Target, a stress-response A/B barrel domain-containing protein from the Terrabacteria group: MIRHIVAWNFREEFSEEENKKYAEEIKRELENLKNLIDGIVSLEVLIKPMFSSDADILLDSVFVSEEAYKAYQTHPEHVRVGTDIVRPRTCNRRCLDFYVNE

Starting binder, a nanobody: EVQLQASGGGFVQPGGSLRLSCAASGSIRSFNSVGWFRQAPGKEREFVSAIRTRGLGTSYYADSVKGRFTISRDNSKNTVYLQMNSLRAEDTATYYCAPADSWRYAGDPDYWGQGTQVTVSS

The target's site spans loop residues Phe10, Glu12 and Ile47 through Asp54, strand residue Asp56, and helix residues Glu16, Asn19, Lys20 and Ala23. Numbering is sequential, without an antibody scheme. All structures and outcomes here are a model's informed guesses, computed rather than measured.

Each variant is compared with the template, the best design so far. Swaps are always in the binder, and target residues are marked as such.

## Arg52→Trp, Ala100→Pro

Arg52 in CDR2 packs on target Pro49, hydrogen-bonds to that loop's backbone and pairs with target Asp56. Ala100 in CDR3 touches target Phe51. How would a binder carrying Arg52→Trp and Ala100→Pro fare?

Likely far worse than the template, with no reliable placement on the target. A bulky indole probably cannot replace arginine's polar contacts, though neither swap is isolated.

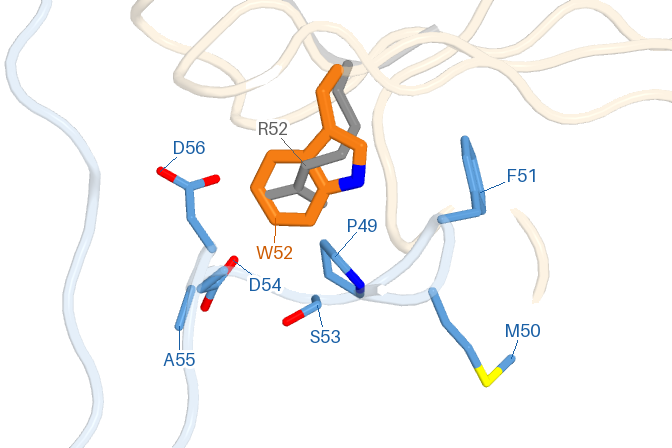
Arg52→Trp beside target Pro49, Met50 and Asp56, with the old side chain gray, the new one orange and the target blue. Each close-up shows one of several predicted models, with close polar atoms joined by dashes; the discussion ignores those that don't recur across predictions.

## Thr58→Tyr, Ala100→Pro

Thr58 in CDR2 has no lasting contact, while Ala100 rests on target Phe51. Do Thr58→Tyr and Ala100→Pro strengthen the binder's hold?

Yes, predicted binding strengthens, and this becomes the template. Tyr58 reaches target Lys48 and Pro49, and Pro100 meets target Ser52. The ring may add packing while proline stiffens CDR3, but their shares are unknown. Proline's presence here points to Trp52 as the earlier problem.

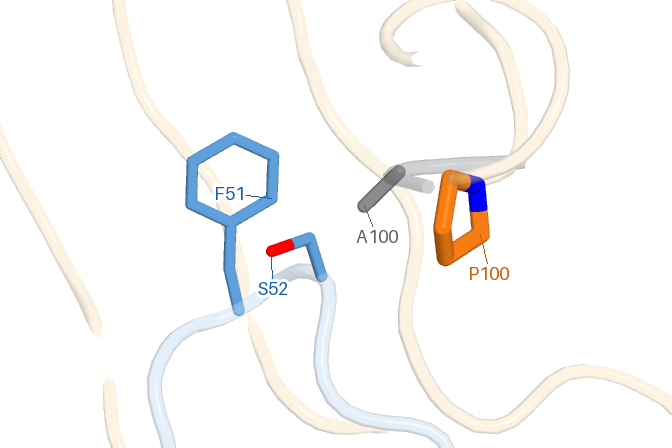
Ala100→Pro near target Phe51 and Ser52.

## Asn32→Arg, Ala50→Leu

Asn32 in CDR1 packs on target Asp54 and bonds to its backbone. Ala50 in CDR2 touches target Phe51. Would Asn32→Arg with Ala50→Leu leave binding unaffected?

No, binding is expected to drop. Arg32 gains a salt bridge to target Asp54, but the binder's Phe37 and Phe47 lose target Phe51. Leu50 still touches that ring and may crowd it away from them.

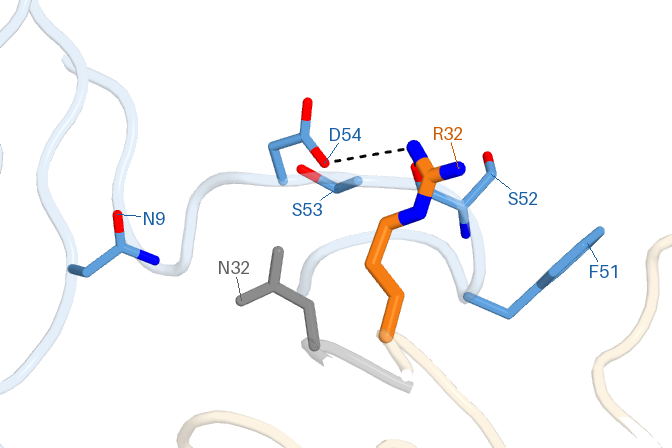
Asn32→Arg near target Ser52 and Asp54.

## Tyr58→Asp, Pro100→Met

Tyr58 lies against target Lys48 and Pro49, and Pro100 against target Ser52. What follows from Tyr58→Asp and Pro100→Met?

Reduced binding, by prediction. Asp58 only grazes target Pro49. Met100 reaches target Phe51, but the binder's Phe37 and Trp103 lose it. A short carboxylate is plausibly a poor substitute for a ring, though methionine may share the blame.

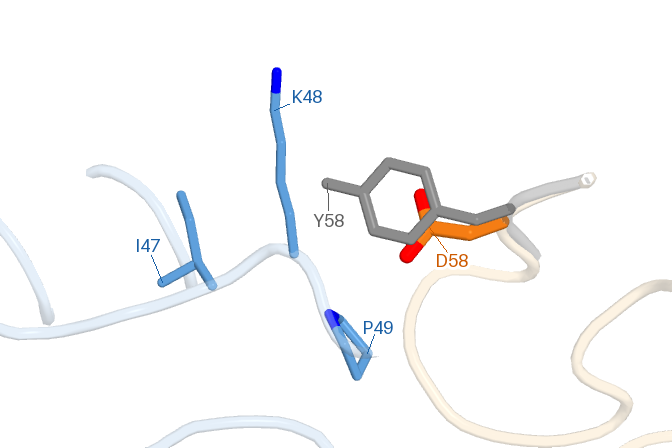
Tyr58→Asp near target Ile47, Lys48 and Pro49.

## Ala50→Trp, Gly55→Asn

In CDR2, Ala50 meets target Phe51, and Gly55 skims target Phe10, Glu16, Asn19 and Asp56. How would Ala50→Trp with Gly55→Asn compare?

Likely far worse, and no dependable complex emerges. Both swaps add bulk where tiny residues lie close to the target, so either could obstruct the fit.

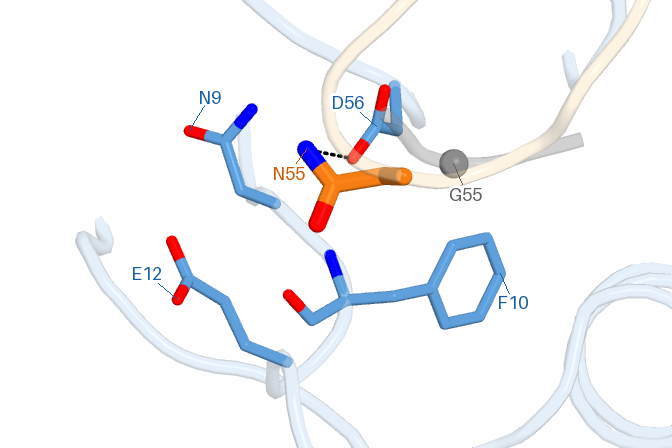
Gly55→Asn near target Phe10, Glu12 and Asp56.

## Arg104→Pro

Arg104 in CDR3 bonds to the backbone of target Ser52 and forms a salt bridge with target Asp54. Does Arg104→Pro tighten the hold?

No, modelled binding weakens. Pro104 makes no stable contact, and neighboring Trp103 leaves target Phe51 and Ser52. Proline offers neither charge nor a hydrogen-bond donor, and it may also reshape CDR3.

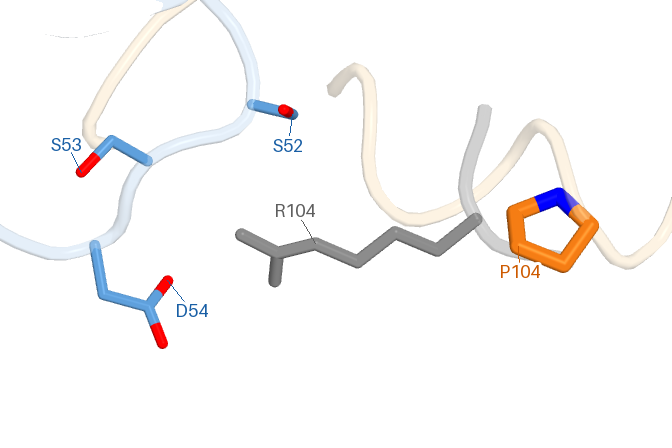
Arg104→Pro near target Ser52, Ser53 and Asp54.

## Arg54→Lys

Arg54 in CDR2 packs against target Glu12 and pairs with its charge. Would Arg54→Lys leave binding unaffected?

Yes, predicted binding is essentially unchanged, so the template keeps arginine. Lysine preserves the salt bridge, suggesting that either positive side chain serves.

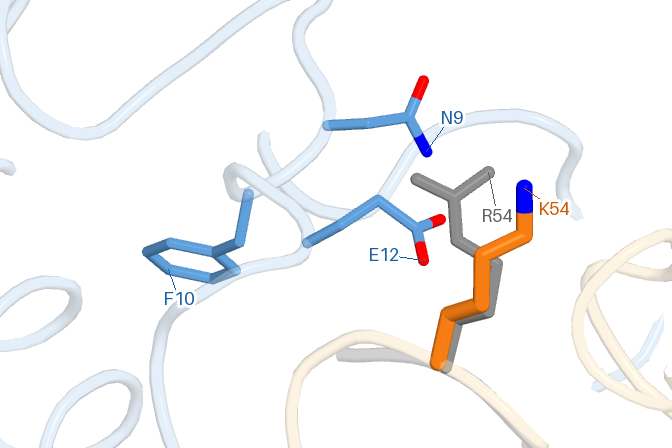
Arg54→Lys near target Phe10 and Glu12.

## Tyr58→Thr, Pro100→Ala, Asp108→Asn, Pro109→Lys

Tyr58 touches target Lys48 and Pro49, and Pro100 touches target Ser52. Asp108 and Pro109 in CDR3 have no regular partners. What comes of Tyr58→Thr, Pro100→Ala, Asp108→Asn and Pro109→Lys together?

Computed binding is about the same, and the template stays. Thr58 loses contact, Ala100 returns to target Phe51, and the binder's Gly55 gains a backbone bond to target Asn19. Since this undoes the earlier gain's two swaps, Asn108 or Lys109 may compensate indirectly, though neither settles on the target.

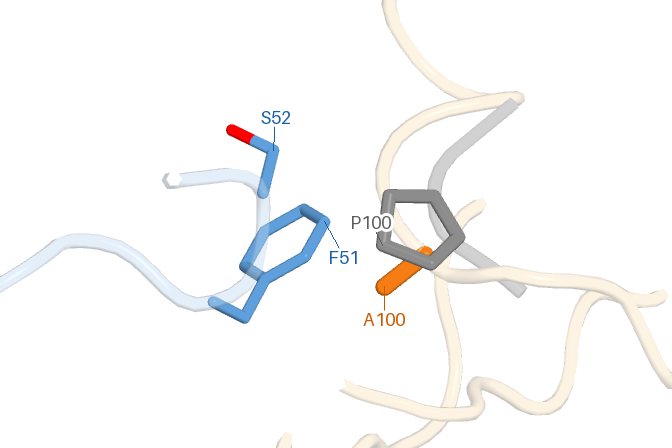
Pro100→Ala near target Phe51 and Ser52.

## Arg29→Ser, Asn32→Ile, Gly57→Asp, Arg104→Tyr

Arg29 in CDR1 brushes target Glu12, and Gly57 in CDR2 brushes target Glu16. Asn32 and Arg104 both engage target Asp54. How would the binder fare with Arg29→Ser, Asn32→Ile, Gly57→Asp and Arg104→Tyr?

Likely far worse, with no trustworthy docking. Removing two positive charges and adding a negative one probably suits these acidic neighbors badly, but no single swap can be blamed.

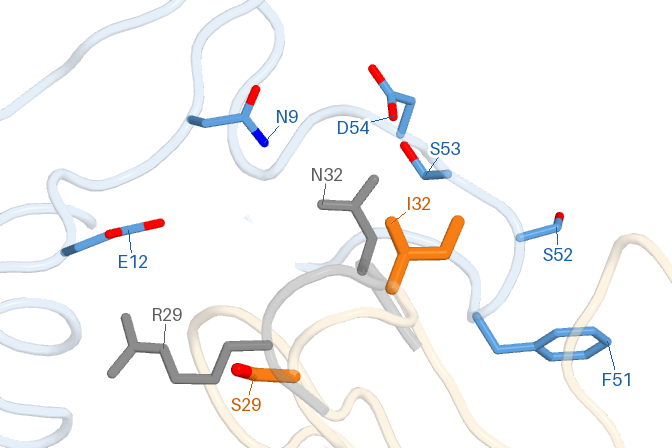
Asn32→Ile and Arg29→Ser near target Glu12, Ser53 and Asp54.

## Pro100→Leu, Trp103→Glu

In CDR3, Pro100 touches target Ser52, and Trp103 covers target Phe51 and Ser52. Do Pro100→Leu and Trp103→Glu strengthen binding?

No, predicted binding stays roughly where it was, and neither is kept. Glu103 makes no lasting contact, while Leu100 and the binder's Ser33 pack on target Phe51. They may make up for the missing indole.

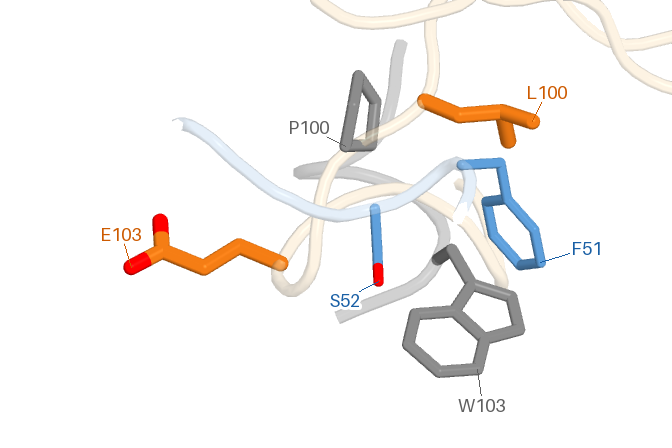
Pro100→Leu and Trp103→Glu near target Phe51 and Ser52.

## Ser102→Ala

Ser102 in CDR3 has no consistent target partner. Would Ser102→Ala leave binding unaffected?

Yes, essentially, according to the prediction, and the template stands. Ala102 also stays clear, so the hydroxyl seems dispensable. The binder's Trp103 and Arg104 lose their contacts with target Ser52 at no evident cost.

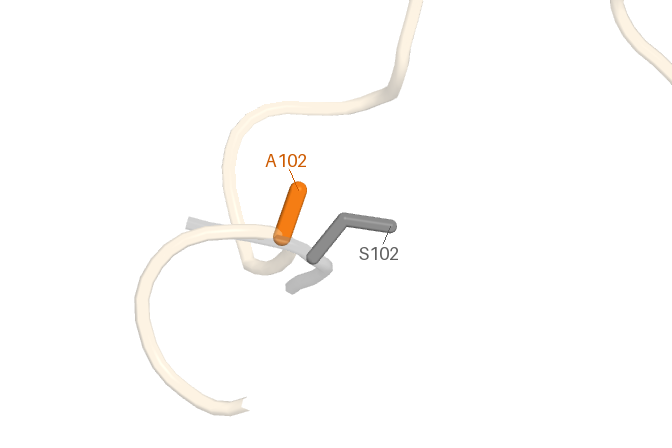
Ser102→Ala, with no target residue close enough to draw.

## Asn32→Val, Ser33→Phe, Arg54→Glu, Gly55→Asn

In CDR1, Asn32 and Ser33 bond to the backbone of target Asp54 and Phe51, respectively. Arg54 pairs with target Glu12, and Gly55 skims target Phe10 and Asn19. What results from Asn32→Val, Ser33→Phe, Arg54→Glu and Gly55→Asn?

Sharply reduced predicted binding, without a credible complex. Glu54 would face a like charge, Val32 and Phe33 lack polar side chains, and Asn55 adds bulk. Any of these could contribute.

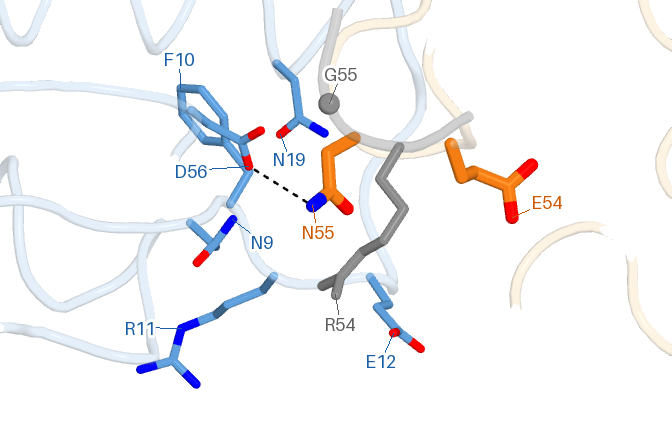
Gly55→Asn and Arg54→Glu near target Phe10, Glu12 and Asn19.

## Arg52→Lys

Arg52 packs on target Pro49, bonds to the backbone of target Met50, Phe51 and Ser53, and pairs with target Asp56. How would Arg52→Lys fare?

Likely on par with the template, which is retained. Lysine loses the salt bridge but keeps those backbone bonds and adds packing on target Phe51. A slender donor reaching the backbone seems more important than the ion pair.

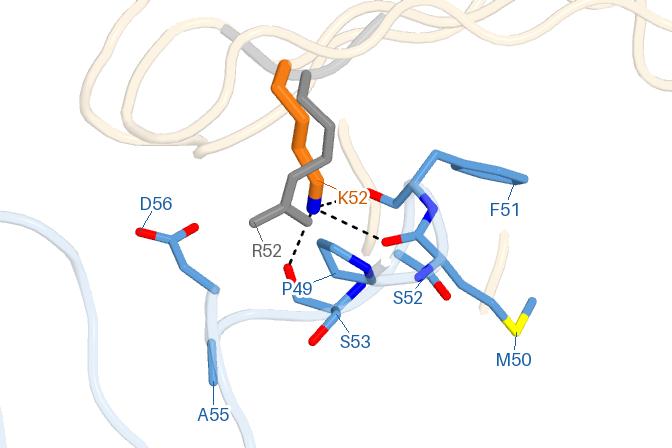
Arg52→Lys near target Pro49, Met50, Phe51, Ser53 and Asp56.

## Ser33→Tyr, Arg52→Ser, Leu56→Trp, Trp103→Gln

Ser33, Arg52 and Trp103 all engage the target loop around Phe51, while Leu56 in CDR2 nestles against target Phe10, Asn19 and Lys20. Do Ser33→Tyr, Arg52→Ser, Leu56→Trp and Trp103→Gln improve the hold?

No, predicted binding is much weaker, and the binder finds no convincing position. Ser52 in the binder is probably too short for arginine's backbone bonds, and the new rings may not fit. The causes cannot be separated.

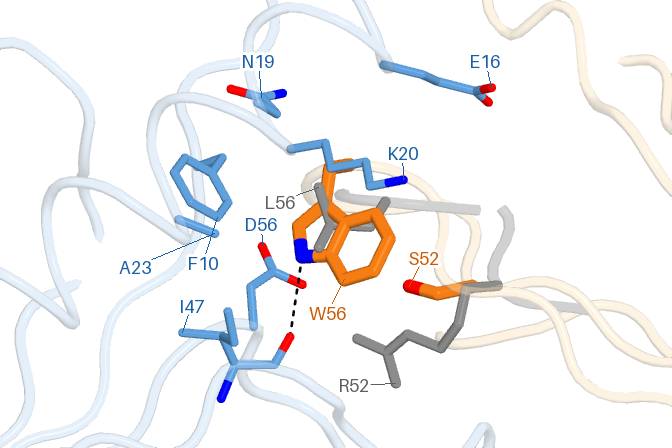
Leu56→Trp and Arg52→Ser near target Phe10, Asn19, Lys20 and Asp56.

## Asn32→Thr, Arg52→Lys, Ser102→Ala, Asp108→Asn

Asn32 bonds to the backbone of target Asp54, and Arg52 holds the same loop and target Asp56. Ser102 and Asp108 lack steady partners. Would Asn32→Thr, Arg52→Lys, Ser102→Ala and Asp108→Asn leave binding unaffected?

No, binding is predicted to rise, and all four enter the template. Thr32 only brushes target Ser53 and Asp54, while Lys52 keeps the backbone bonds. The binder's Gly55, Leu56 and Tyr58 gain target Asn19, Pro49 and Lys20, respectively. Those gains also accompany Arg52→Lys alone, which makes no difference, so contacts do not explain the improvement.

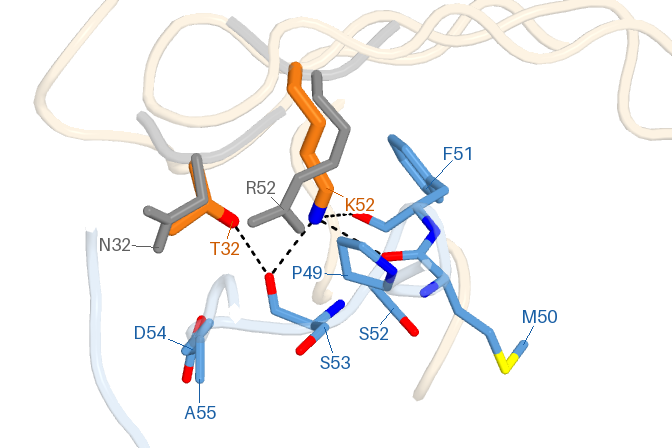
Arg52→Lys and Asn32→Thr near target Pro49, Phe51, Ser53 and Asp54.

## Tyr58→Glu

Tyr58 now packs on target Lys20, Lys48 and Pro49. What does Tyr58→Glu do to binding?

It reduces it, in the model. Glu58 merely grazes target Ile47 and Pro49, and the binder's Leu56 loses target Pro49. Despite the nearby lysines, no salt bridge forms, suggesting that this patch suits a ring better than an acid.

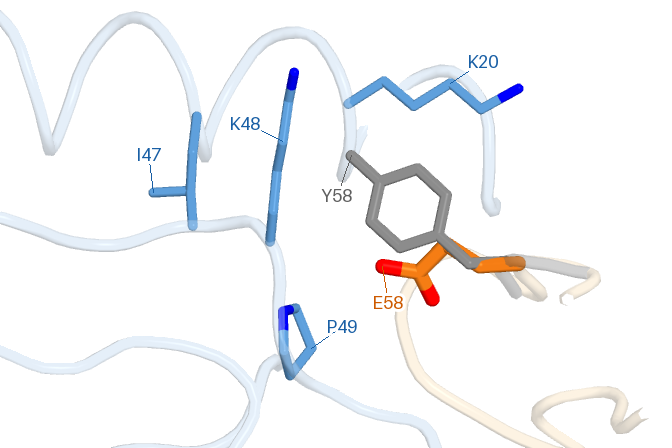
Tyr58→Glu near target Lys20, Lys48 and Pro49.

## Tyr58→Thr, Pro100→Ala

Tyr58 spans target Lys20, Lys48 and Pro49, while Pro100 lightly touches target Phe51 and Ser52. How would Tyr58→Thr and Pro100→Ala fare on this template?

Likely far worse. Ala100 packs on target Phe51, but Thr58 loses contact, and the binder's Lys52, Leu56 and Trp103 each shed packing. The pair may help seat both loops. The same reversal is tolerated in the earlier variant containing Lys109, so its cost appears to depend on context.

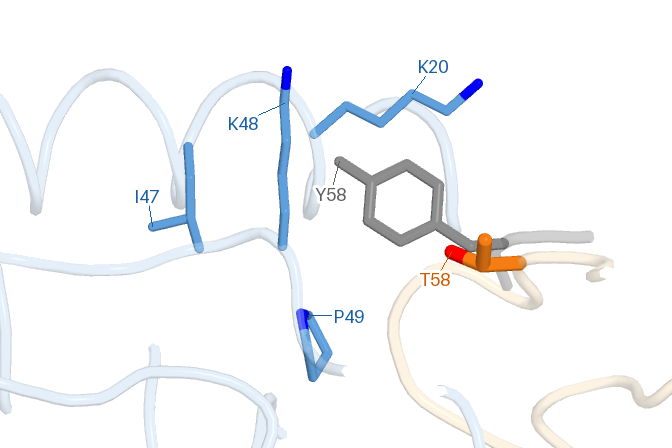
Tyr58→Thr near target Lys20, Lys48 and Pro49.

## Ser33→Thr, Gly35→Arg, Lys52→Pro, Tyr58→Lys

Ser33 and Lys52 bond to and pack on target Phe51, which Gly35 in CDR1 just reaches. Tyr58 lies on target Lys20, Lys48 and Pro49. Do Ser33→Thr, Gly35→Arg, Lys52→Pro and Tyr58→Lys strengthen binding?

No, it is expected to weaken greatly, and no reliable arrangement appears. Pro52 cannot donate hydrogen bonds, Arg35 may crowd the interface, and Lys58 would face like charges. None is isolated.

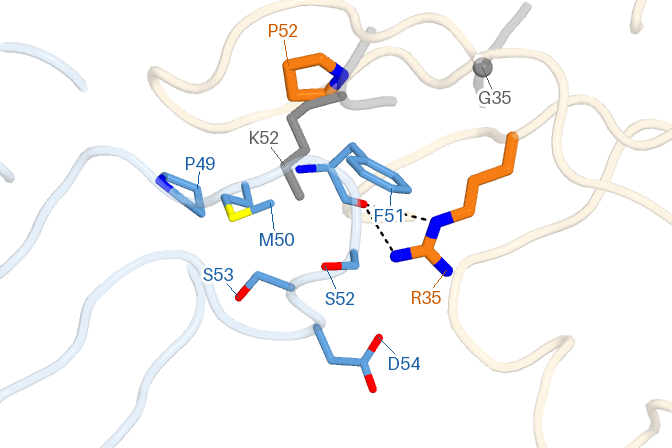
Lys52→Pro and Gly35→Arg near target Pro49, Phe51 and Ser53.

## Thr53→Ser

Thr53 in CDR2 makes no persistent target contact. Would Thr53→Ser leave binding unaffected?

No, predicted binding rises, and this becomes the template. The serine also stays off the target, and the binder's Tyr58 loses target Lys48, so contacts do not account for the gain. Dropping a methyl group might let CDR2 settle more comfortably.

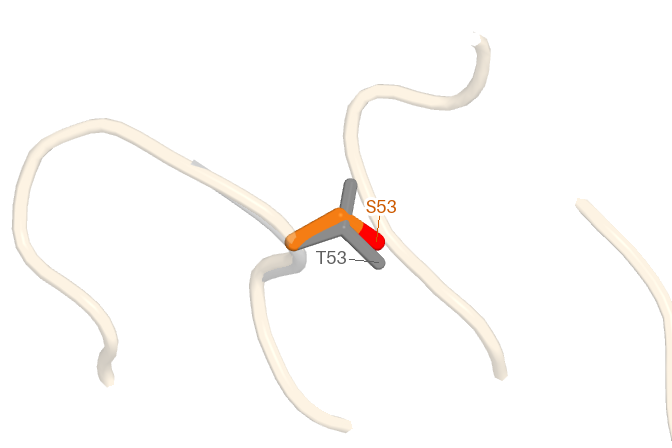
Thr53→Ser, with no target residue near enough to show.

## What this target wants

The best design carries Asn32→Thr, Arg52→Lys, Thr53→Ser, Thr58→Tyr, Ala100→Pro, Ser102→Ala and Asp108→Asn. It is predicted to bind far better than the start, with moderate confidence in its interface.

Its sequence: EVQLQASGGGFVQPGGSLRLSCAASGSIRSFTSVGWFRQAPGKEREFVSAIKSRGLGYSYYADSVKGRFTISRDNSKNTVYLQMNSLRAEDTATYYCAPPDAWRYAGNPDYWGQGTQVTVSS

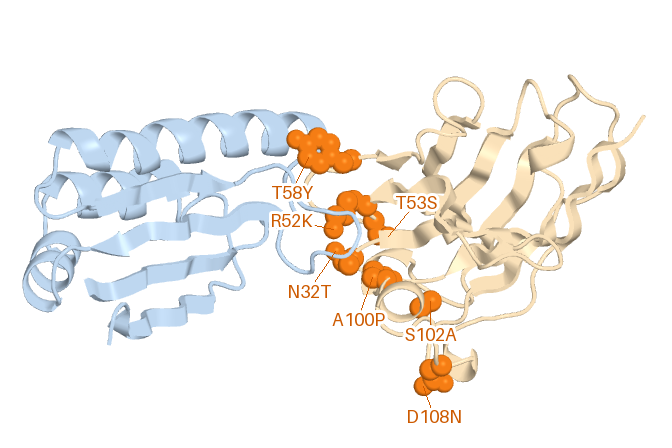
The whole final complex, with the target pale blue, the binder pale orange and the side chains that differ from the start as orange spheres.

The predictions favor a binder that surrounds target Phe51, here with Phe47, Ala50, Tyr60 and Trp103, although Trp103 is replaceable alongside Leu100. The backbone of that target loop takes hydrogen bonds from the binder's Thr32, Ser33, Tyr60, Arg104 and a long, positive residue at 52, either lysine or arginine. Leu56 and Tyr58 supply packing between target Pro49 and the helix, and Tyr58 with Pro100 is a favored pair. Serine is preferred to threonine at binder position 53.

Positive side chains suit the target's acids: the binder's Arg104 meets target Asp54, Arg73 meets target Glu16, and Arg29 or a basic residue at 54 meets target Glu12.

The predictions disfavor an acid at binder position 58 and proline at 104. More tentatively, since these swaps come only in combinations, they argue against bulk at 33, 35, 50 and 55, against tryptophan, serine or proline at 52, and against negative charge facing the target's glutamates.